The target is an armadillo repeat-containing domain-containing protein from flowering plants (Mesangiospermae), or possibly one domain of it. The site is mostly helical, a stretch of aromatic and aliphatic side chains bordered by polar and charged ones, and the binder is a 66-residue helical miniprotein.

Target sequence: MFCTLDITEKVQKLSYSIESKEKIVANLANFAYDPYNYAFMRQLNILELFLDCITEPNERLIEFGIGGICNSCVDPANASVITQCGGIPLVVQCLSSPVRNTVNYALGALYYLCNPSTKKEILRPDVLRVIGDYATVGAVNSSFNNLANTFLDKHVNP

Starting binder: MTKSQERDARMKAMQEGLKELLKMFKERVAKFSGYTMEERENNKNWRRYFRSKEILKEMLKELAEA

Predicted starting complex, target first:
């Protein structure tokens, strides 16, 4: 297959590829929202792509990647794959993001990733302090408050 | 194989998998051709299949342009 005929077009394609990559990840995250698609996502290795995205320096890729992870984690089989791929520490790092949506998605993902086998890794004092900070009224973001308290109610104060 | 060749093969396999999935959703949507638009919009399975079809079409368009 022929991509380009000169170096100028190749540079323009790489520029479009970066923008196209963001669009692709966003569309994949929306594809992952529907429970009907959970098995297809595993078959296509889309969960691993999301994990790659949250390690990128591009904040939009991080946001869309963590959004895809959050949408996926509702399914226990997907949560297991994400855990087996070393996703928990990467999701925890997203709690430190300056981007509101990235934090929201990370809180949602941890809610579903936390189970008896992962509990010790997630419920560390440093992680709980960060989640507790988001749970306070002083955080000024009602979404952070709701998601953080939902996590604490489920996994800390059942 | 080189790492570049491995990456290209992995990308092609993913793209081919998405094409097959799109074909499946197109066939599922087509089973509703005897329905009115109102009947389709009130059907949970049609809405699910149609949404998945449209998302897959967009992903394949972006992959082809990248």
């Amino acid at each position: 297959m022929f991509c380009t005929l000169d170096i100028t077009e190749k540079v323009q394609k790489l520029s479009y590829s970066i923008e196209s990559k963001e669009k692709i990840v966003a569309n994949l995250a929306n594809f992952a929202y529907d429970p009907y698609n959970y098995a297809f996502m595993r078959q296509l290795n889309i969960l691993e792509l999301f994990l790659d995205c949250i390690t990128e320096p591009n904040e939009r890729l991080i946001e869309f990647g963590i959004g895809g992870i959050c949408n996926s984690c509702v399914d226990p089989a997907n949560a297991s794959v994400i855990t087996q791929c070393g996703g928990i520490p990467l999701v925890v790092q997203c709690l430190s993001s300056p981007v509101r949506n990235t934090v929201n998605y990370a809180l949602g993902a941890l809610y579903y990733l936390c189970n008896p086998s992962t509990k010790k890794e997630i419920l560390r004092p440093d992680v709980l302090r960060v989640i507790g900070d988001y749970a306070t009224v002083g955080a000024v973001n009602s979404s952070f408050n709701n998601l953080a308290n939902t996590f604490l109610d489920k996994h800390v104060n059942p | 194989m080189t790492k570049s060749q491995e990456r290209d093969a992995r990308m092609k396999a993913m793209q081919e998998g998405l094409k097959e999935l799109l074909k499946m959703f197109k066939e599922r949507v087509a089973k509703f051709s005897g329905y009115t638009m109102e009947e389709r919009e009130n059907n949970k399975n049609w809405r699910r299949y149609f949404r998945s079809k449209e998302i897959l079409k967009e992903m394949l368009k972006e992959l082809a342009e990248a």

All the structures and effects on binding here are a prediction model's best guesses, and none has been measured.

The binder lies on the site with its first and third helices. From helix 1, Leu18, Leu21, Met24 and Phe25 together cover target Phe31, Tyr36, Phe40 and Leu44. From helix 3, Ile55, Leu56, Met59 and Leu63 follow the target helix from Phe31 back to Ile24. Each variant is made from, and compared with, the best design so far, which I call the parent sequence.

The first variant carries two swaps in helix 3, arginine 48 to lysine and leucine 56 to tryptophan. Arg48 forms a salt bridge with target Asp34 and lies against target Tyr36, while Leu56 rests on target Phe31. In the modelled complex, this variant binds less favorably than the parent sequence. It has no dependable placement on the target, so its contacts cannot be read. Lysine keeps the charge but lacks the flat guanidinium group, and tryptophan is much bulkier than leucine; either could be responsible.

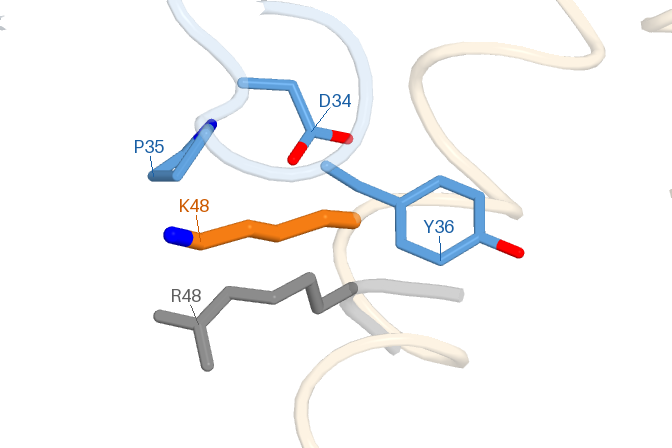
Arginine 48 to lysine, with the old side chain in gray, the new one in orange, and target Asp34, Pro35 and Tyr36 in blue. Throughout, dashed lines are the polar contacts of just the one model drawn; the text follows the consensus of the predictions, so the two can differ.

Methionine 59 to serine changes a helix 3 residue that reaches across target Asn27, Leu28 and Phe31. The variant is predicted to associate less readily than the parent sequence. Its position on the target becomes uncertain, probably because a short, polar serine cannot cover the surface that the flexible, hydrophobic methionine does.

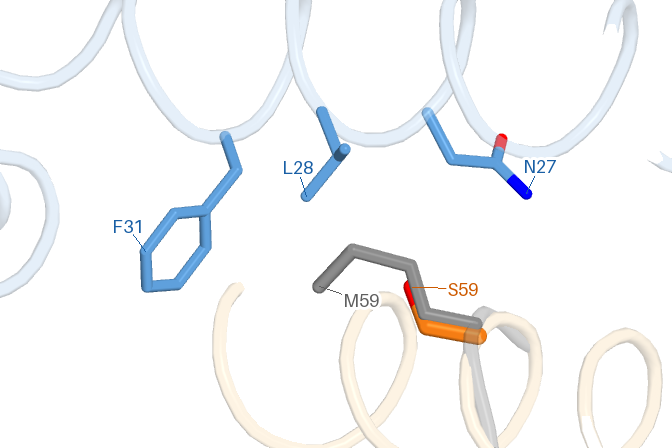
Methionine 59 to serine, overlaid on the parent's pose, with target Asn27, Leu28 and Phe31.

Over in helix 1, arginine 28 to tyrosine replaces a residue that both hydrogen bonds to target Tyr36 and leans against it. With this swap, contact with the target is expected to weaken. No clear binding arrangement emerges. Tyrosine can also pack and donate a hydrogen bond, but its rigid ring may not reach Tyr36 the way arginine does.

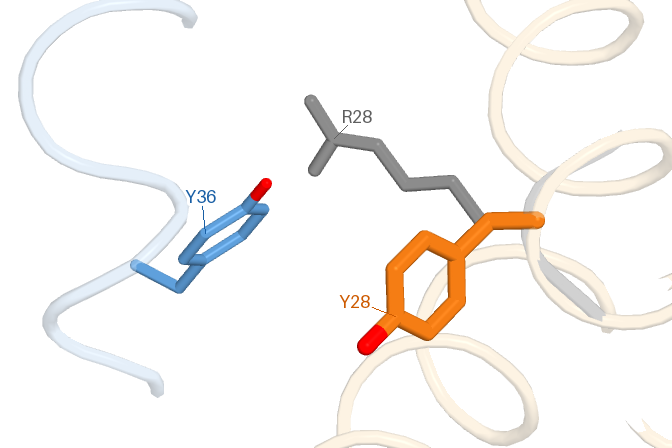
Arginine 28 to tyrosine, overlaid on the parent's pose, with target Tyr36.

Glutamate 65 to lysine reverses a charge near the end of helix 3, where the glutamate has no persistent partner on the target. Here predicted binding improves greatly, and the variant becomes the parent sequence. The local contacts do not explain this, since Lys65 sits near target Lys23, a like charge. Elsewhere, binder Phe25 gains contact with target Phe31 as binder Met59 loses it, binder Arg7 reaches target Cys53, and binder Glu6 approaches the similarly charged target Asp52. The benefit may come from a shift in how the whole binder sits.

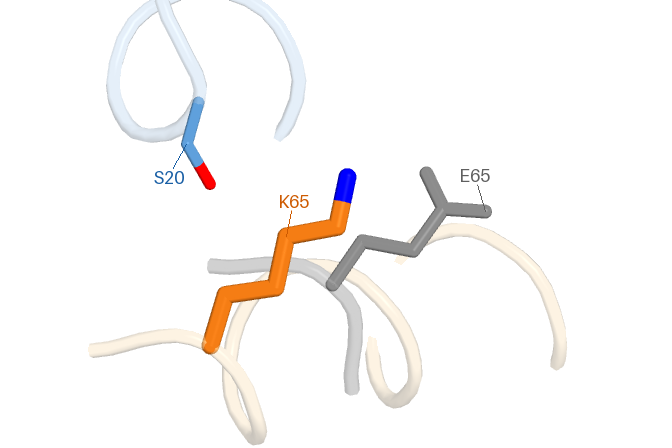
Glutamate 65 to lysine, with target Ser20.

Glutamate 62 to leucine acts one turn earlier. Glu62 hydrogen bonds to target Ser20, forms a salt bridge with target Lys23, and packs against both of them and Ile24. The computed outcome is a loss of engagement. Leu62 still touches Lys23 and Ile24, and binder Met14 picks up target Leu28, but binder Arg7 leaves target Leu49 and Cys53. The likely cost is the polar bonding, which leucine cannot supply.

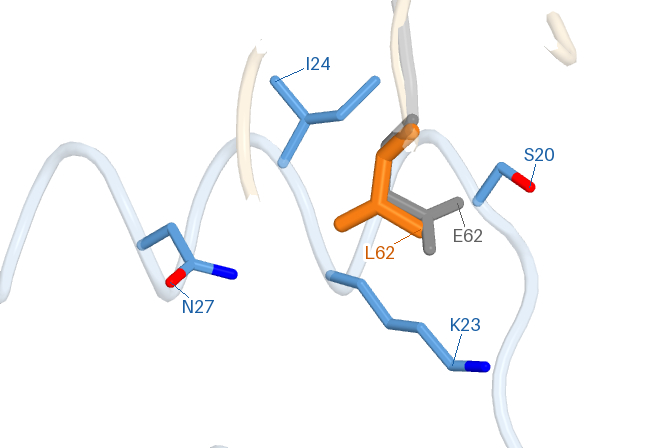
Glutamate 62 to leucine, with target Ser20, Lys23, Ile24 and Asn27.

The next variant combines arginine 10 to glutamate in helix 1 with serine 52 to asparagine in helix 3. Arg10 lies along target Glu48 and Leu49 and pairs with target Asp52, while binder Ser52 hydrogen bonds to target Asn37. Following these swaps, the modelled complex shows much better binding, and both are carried forward. Glu10 has no stable contact, whereas binder Asn52 bonds to target Asp34 as well as Asn37. Binder Asp8 and Lys12 also settle against target Leu14, with Asp8 bonding to its backbone. The longer amide plausibly bridges polar groups that serine cannot span, but neither swap is tested alone, so the credit cannot be assigned.

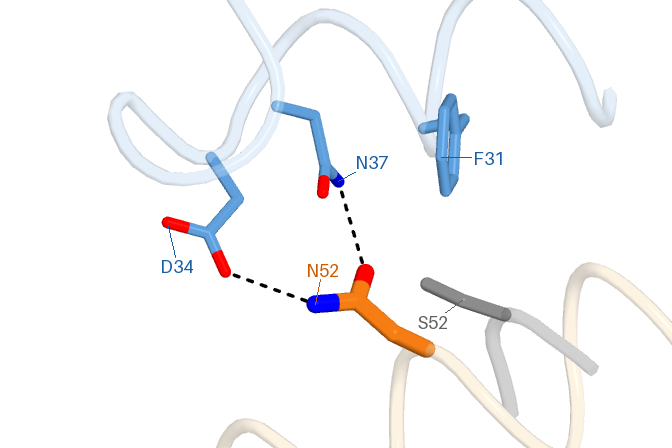
Serine 52 to asparagine, with target Phe31, Asp34 and Asn37.

Glutamate 6 to arginine reverses a charge early in helix 1, at a position now without a regular target contact. In the prediction, this variant binds far less favorably than the parent sequence. Arg6 finds no partner either. Binder Phe25 regains target Phe31, but binder Asp8 leaves target Leu14 and binder Met11 leaves target Leu49. The effect seems indirect, perhaps through the way the start of helix 1 is seated.

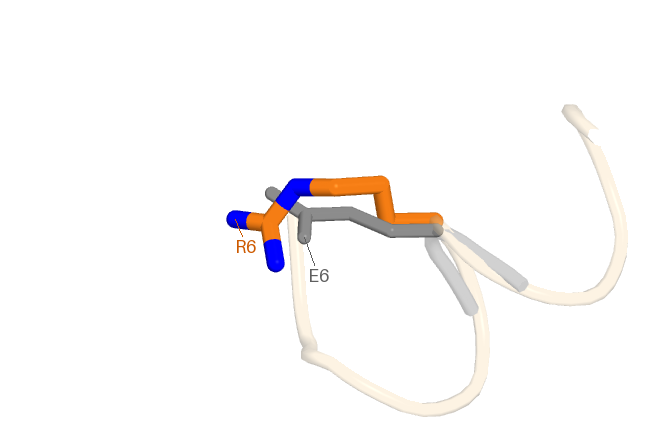
Glutamate 6 to arginine, with the parent overlaid on the variant's pose and no target residue near enough to draw.

Arginine 48 to glutamate changes the residue that pairs with target Asp34 and lies on Tyr36. This variant is predicted to associate far less readily than the parent sequence, and it has no reliable docked position. The natural reading is that a carboxylate facing Asp34 turns attraction into repulsion.

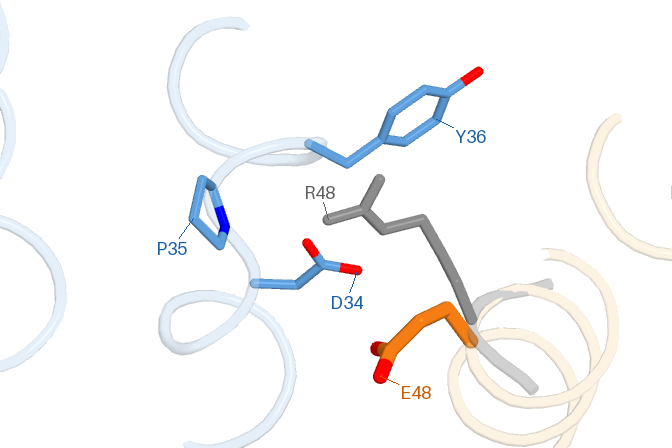
Arginine 48 to glutamate, overlaid on the parent's pose, with target Asp34, Pro35 and Tyr36.

Arginine 48 to tryptophan and glutamate 62 to serine come together, altering the contacts with target Asp34 and Tyr36 at one end of the site and with Ser20, Lys23 and Ile24 at the other. When both are applied, binding is expected to weaken sharply. The model cannot place this binder with any certainty. Neither new residue can form a salt bridge, which probably loosens helix 3, though their separate shares are unknown.

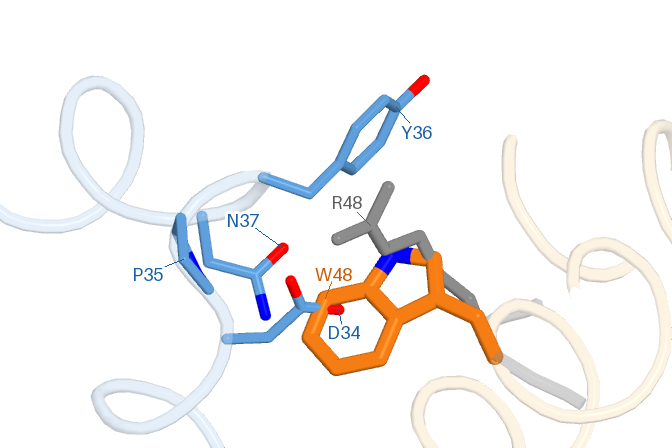
Arginine 48 to tryptophan, overlaid on the parent's pose, with target Asp34, Pro35, Tyr36 and Asn37.

Leucine 56 to alanine shortens a side chain that rests on target Phe31. Predicted binding worsens greatly, and the bound arrangement is left unresolved. A methyl group presumably leaves a gap beside the ring, in the middle of the hydrophobic patch.

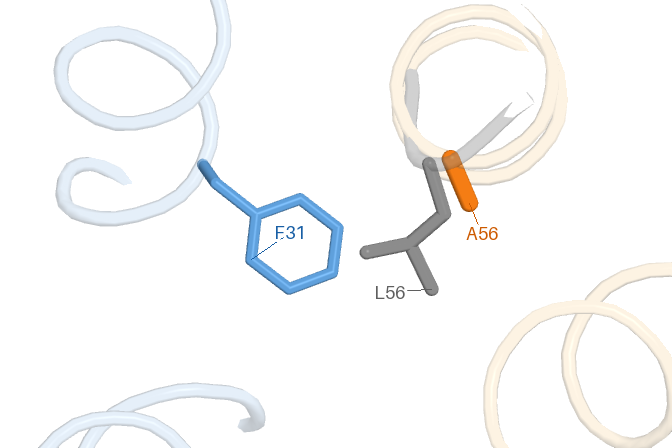
Leucine 56 to alanine, with target Phe31.

Serine 4 to arginine sits near the binder's amino terminus, where the serine only grazes target Lys13. The computed result is a large loss of engagement. Arg4 holds no lasting contact, and binder Asp8 and Lys12 both come away from target Leu14, although binder Arg51 gains a salt bridge to target Asp6. Nothing at position 4 itself accounts for so large an effect; a displaced helix 1 is one possibility.

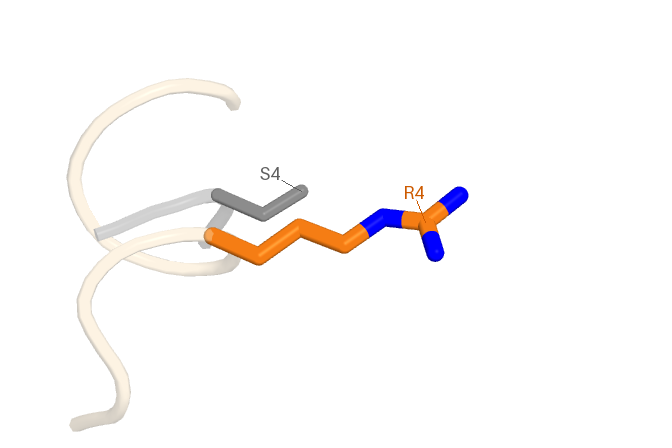
Serine 4 to arginine, with the parent overlaid on the variant's pose and no target residue within drawing range.

Arginine 48 to tyrosine puts an aromatic ring where the arginine meets target Asp34 and Tyr36. After this swap, the modelled complex shows severely impaired binding, with no trustworthy geometry. A ring might stack on Tyr36, but it offers Asp34 no positive charge. Taken together, the variants at this position suggest that arginine suits it by pairing and packing at once, although lysine and tryptophan appear only alongside other swaps.

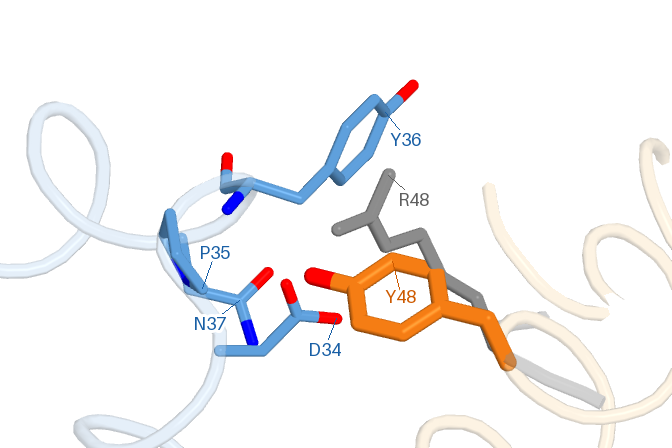
Arginine 48 to tyrosine, overlaid on the parent's pose, with target Asp34, Pro35, Tyr36 and Asn37.

Lysine 12 to glutamate changes a helix 1 residue that lies against target Leu14. The variant is computed to bind far less favorably than the parent sequence. Glu12 does not hold that contact, binder Asp8 also loses Leu14, and binder Met11 loses target Leu49. New helix 3 contacts with target Asp6 and Ile24 apparently do not compensate. Lysine's long methylene chain may be the better surface for a leucine, though the reversed charge could matter too.

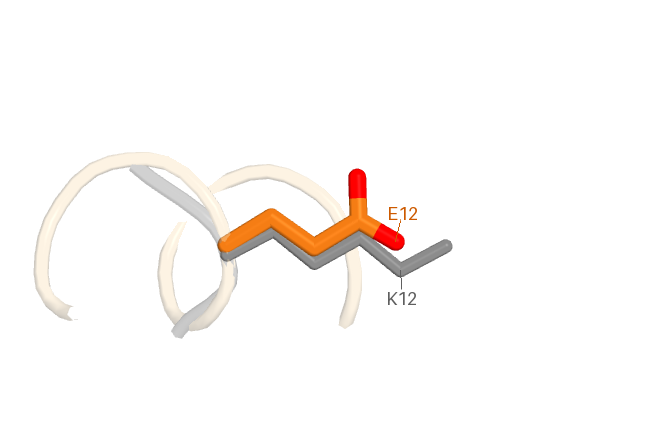
Lysine 12 to glutamate, with the parent overlaid on the variant's pose and no target residue close enough to show.

Glutamate 62 to alanine trims the side chain that bonds to target Ser20 and Lys23 and touches Ile24. The variant is predicted to associate much less readily than the parent sequence. Ala62 merely brushes those residues, and the binder's hold on target Leu14 goes, despite some added hydrophobic packing elsewhere. Together with the leucine variant, this suggests that the position needs both glutamate's reach and its carboxylate.

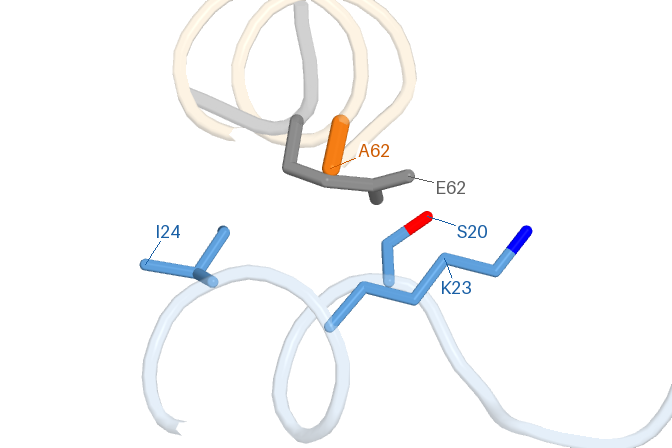
Glutamate 62 to alanine, with the parent overlaid on the variant's pose beside target Ser20, Lys23 and Ile24.

Arginine 7 to isoleucine changes a helix 1 residue in only glancing contact with target Leu49, Asp52 and Glu56. With this swap, binding is expected to strengthen, and the variant becomes the parent sequence. Ile7 nestles among target Lys21, Leu49, Asp52, Cys53 and Glu56, and binder Lys3 gains a salt bridge to Asp52, while binder Asp8 gives up its bond to the target Leu14 backbone. A compact hydrophobic side chain probably suits the surface around Leu49 and Cys53 better than a long, charged one.

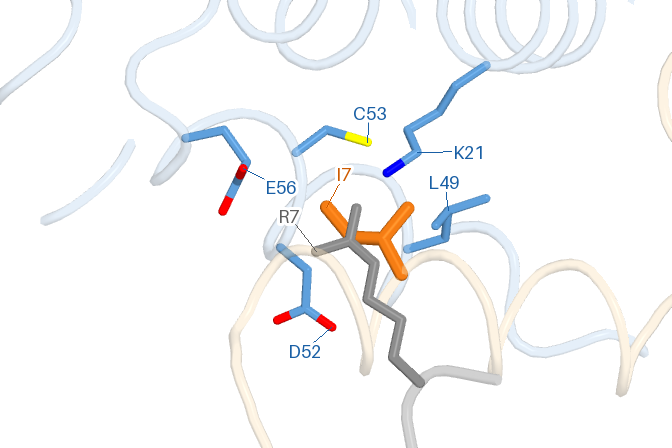
Arginine 7 to isoleucine, with the parent overlaid on the variant's pose beside target Lys21, Leu49, Asp52, Cys53 and Glu56.

Arginine 51 to asparagine replaces a helix 3 residue that forms a salt bridge with target Asp6 and a hydrogen bond to the backbone of target Asn30. Predicted binding holds about level, and the parent sequence is kept. Asn51 has no consistent target contact, so the arginine's bonds seem to add little, perhaps because water satisfies those groups about as well.

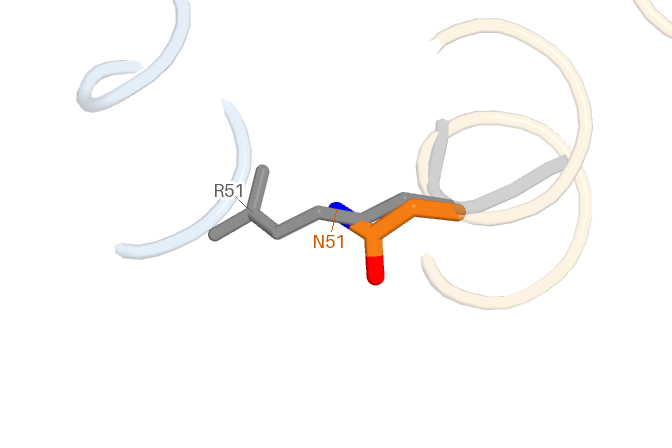
Arginine 51 to asparagine, with the parent overlaid on the variant's pose and no target residue near enough to draw.

The best design overall is therefore the arginine 7 to isoleucine variant, which also carries arginine 10 to glutamate, serine 52 to asparagine and glutamate 65 to lysine. It is predicted to bind far better than the starting binder, and its interface is modelled with confidence.

Final binder: MTKSQEIDAEMKAMQEGLKELLKMFKERVAKFSGYTMEERENNKNWRRYFRNKEILKEMLKELAKA

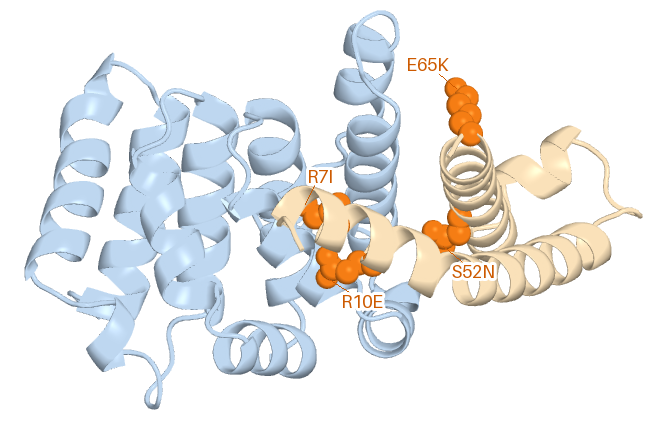
The whole final complex, with the target in pale blue, the binder in pale orange, and side chains that differ from the start as orange spheres.

What the predictions favor against this target is a well-filled hydrophobic center with matched polar groups on either side. Binder Leu56 and Met59 supply nonpolar bulk around target Phe31, and Ile7 extends the packing to target Leu49 and Cys53. Binder Leu18, Leu21, Met24, Phe25, Ile55 and Leu63 also line the interface, though they are untested. On one flank, the predictions favor Arg28 and Arg48 against target Tyr36, with Arg48 pairing with target Asp34; Asn52 bonds nearby and is favored in combination with Glu10. On the other, they favor Glu62 against target Ser20 and Lys23, and lysine over glutamate at binder position 65 for reasons that remain unclear. Position 51 tolerates asparagine.

The changes to avoid are small side chains at binder positions 56 and 59, acidic or aromatic ones at 48, tyrosine at 28, and loss of the carboxylate at 62. Arginine at 4 or 6 and glutamate at 12 also carry large predicted costs, so charge changes early in helix 1 call for care even where the side chain hardly meets the target.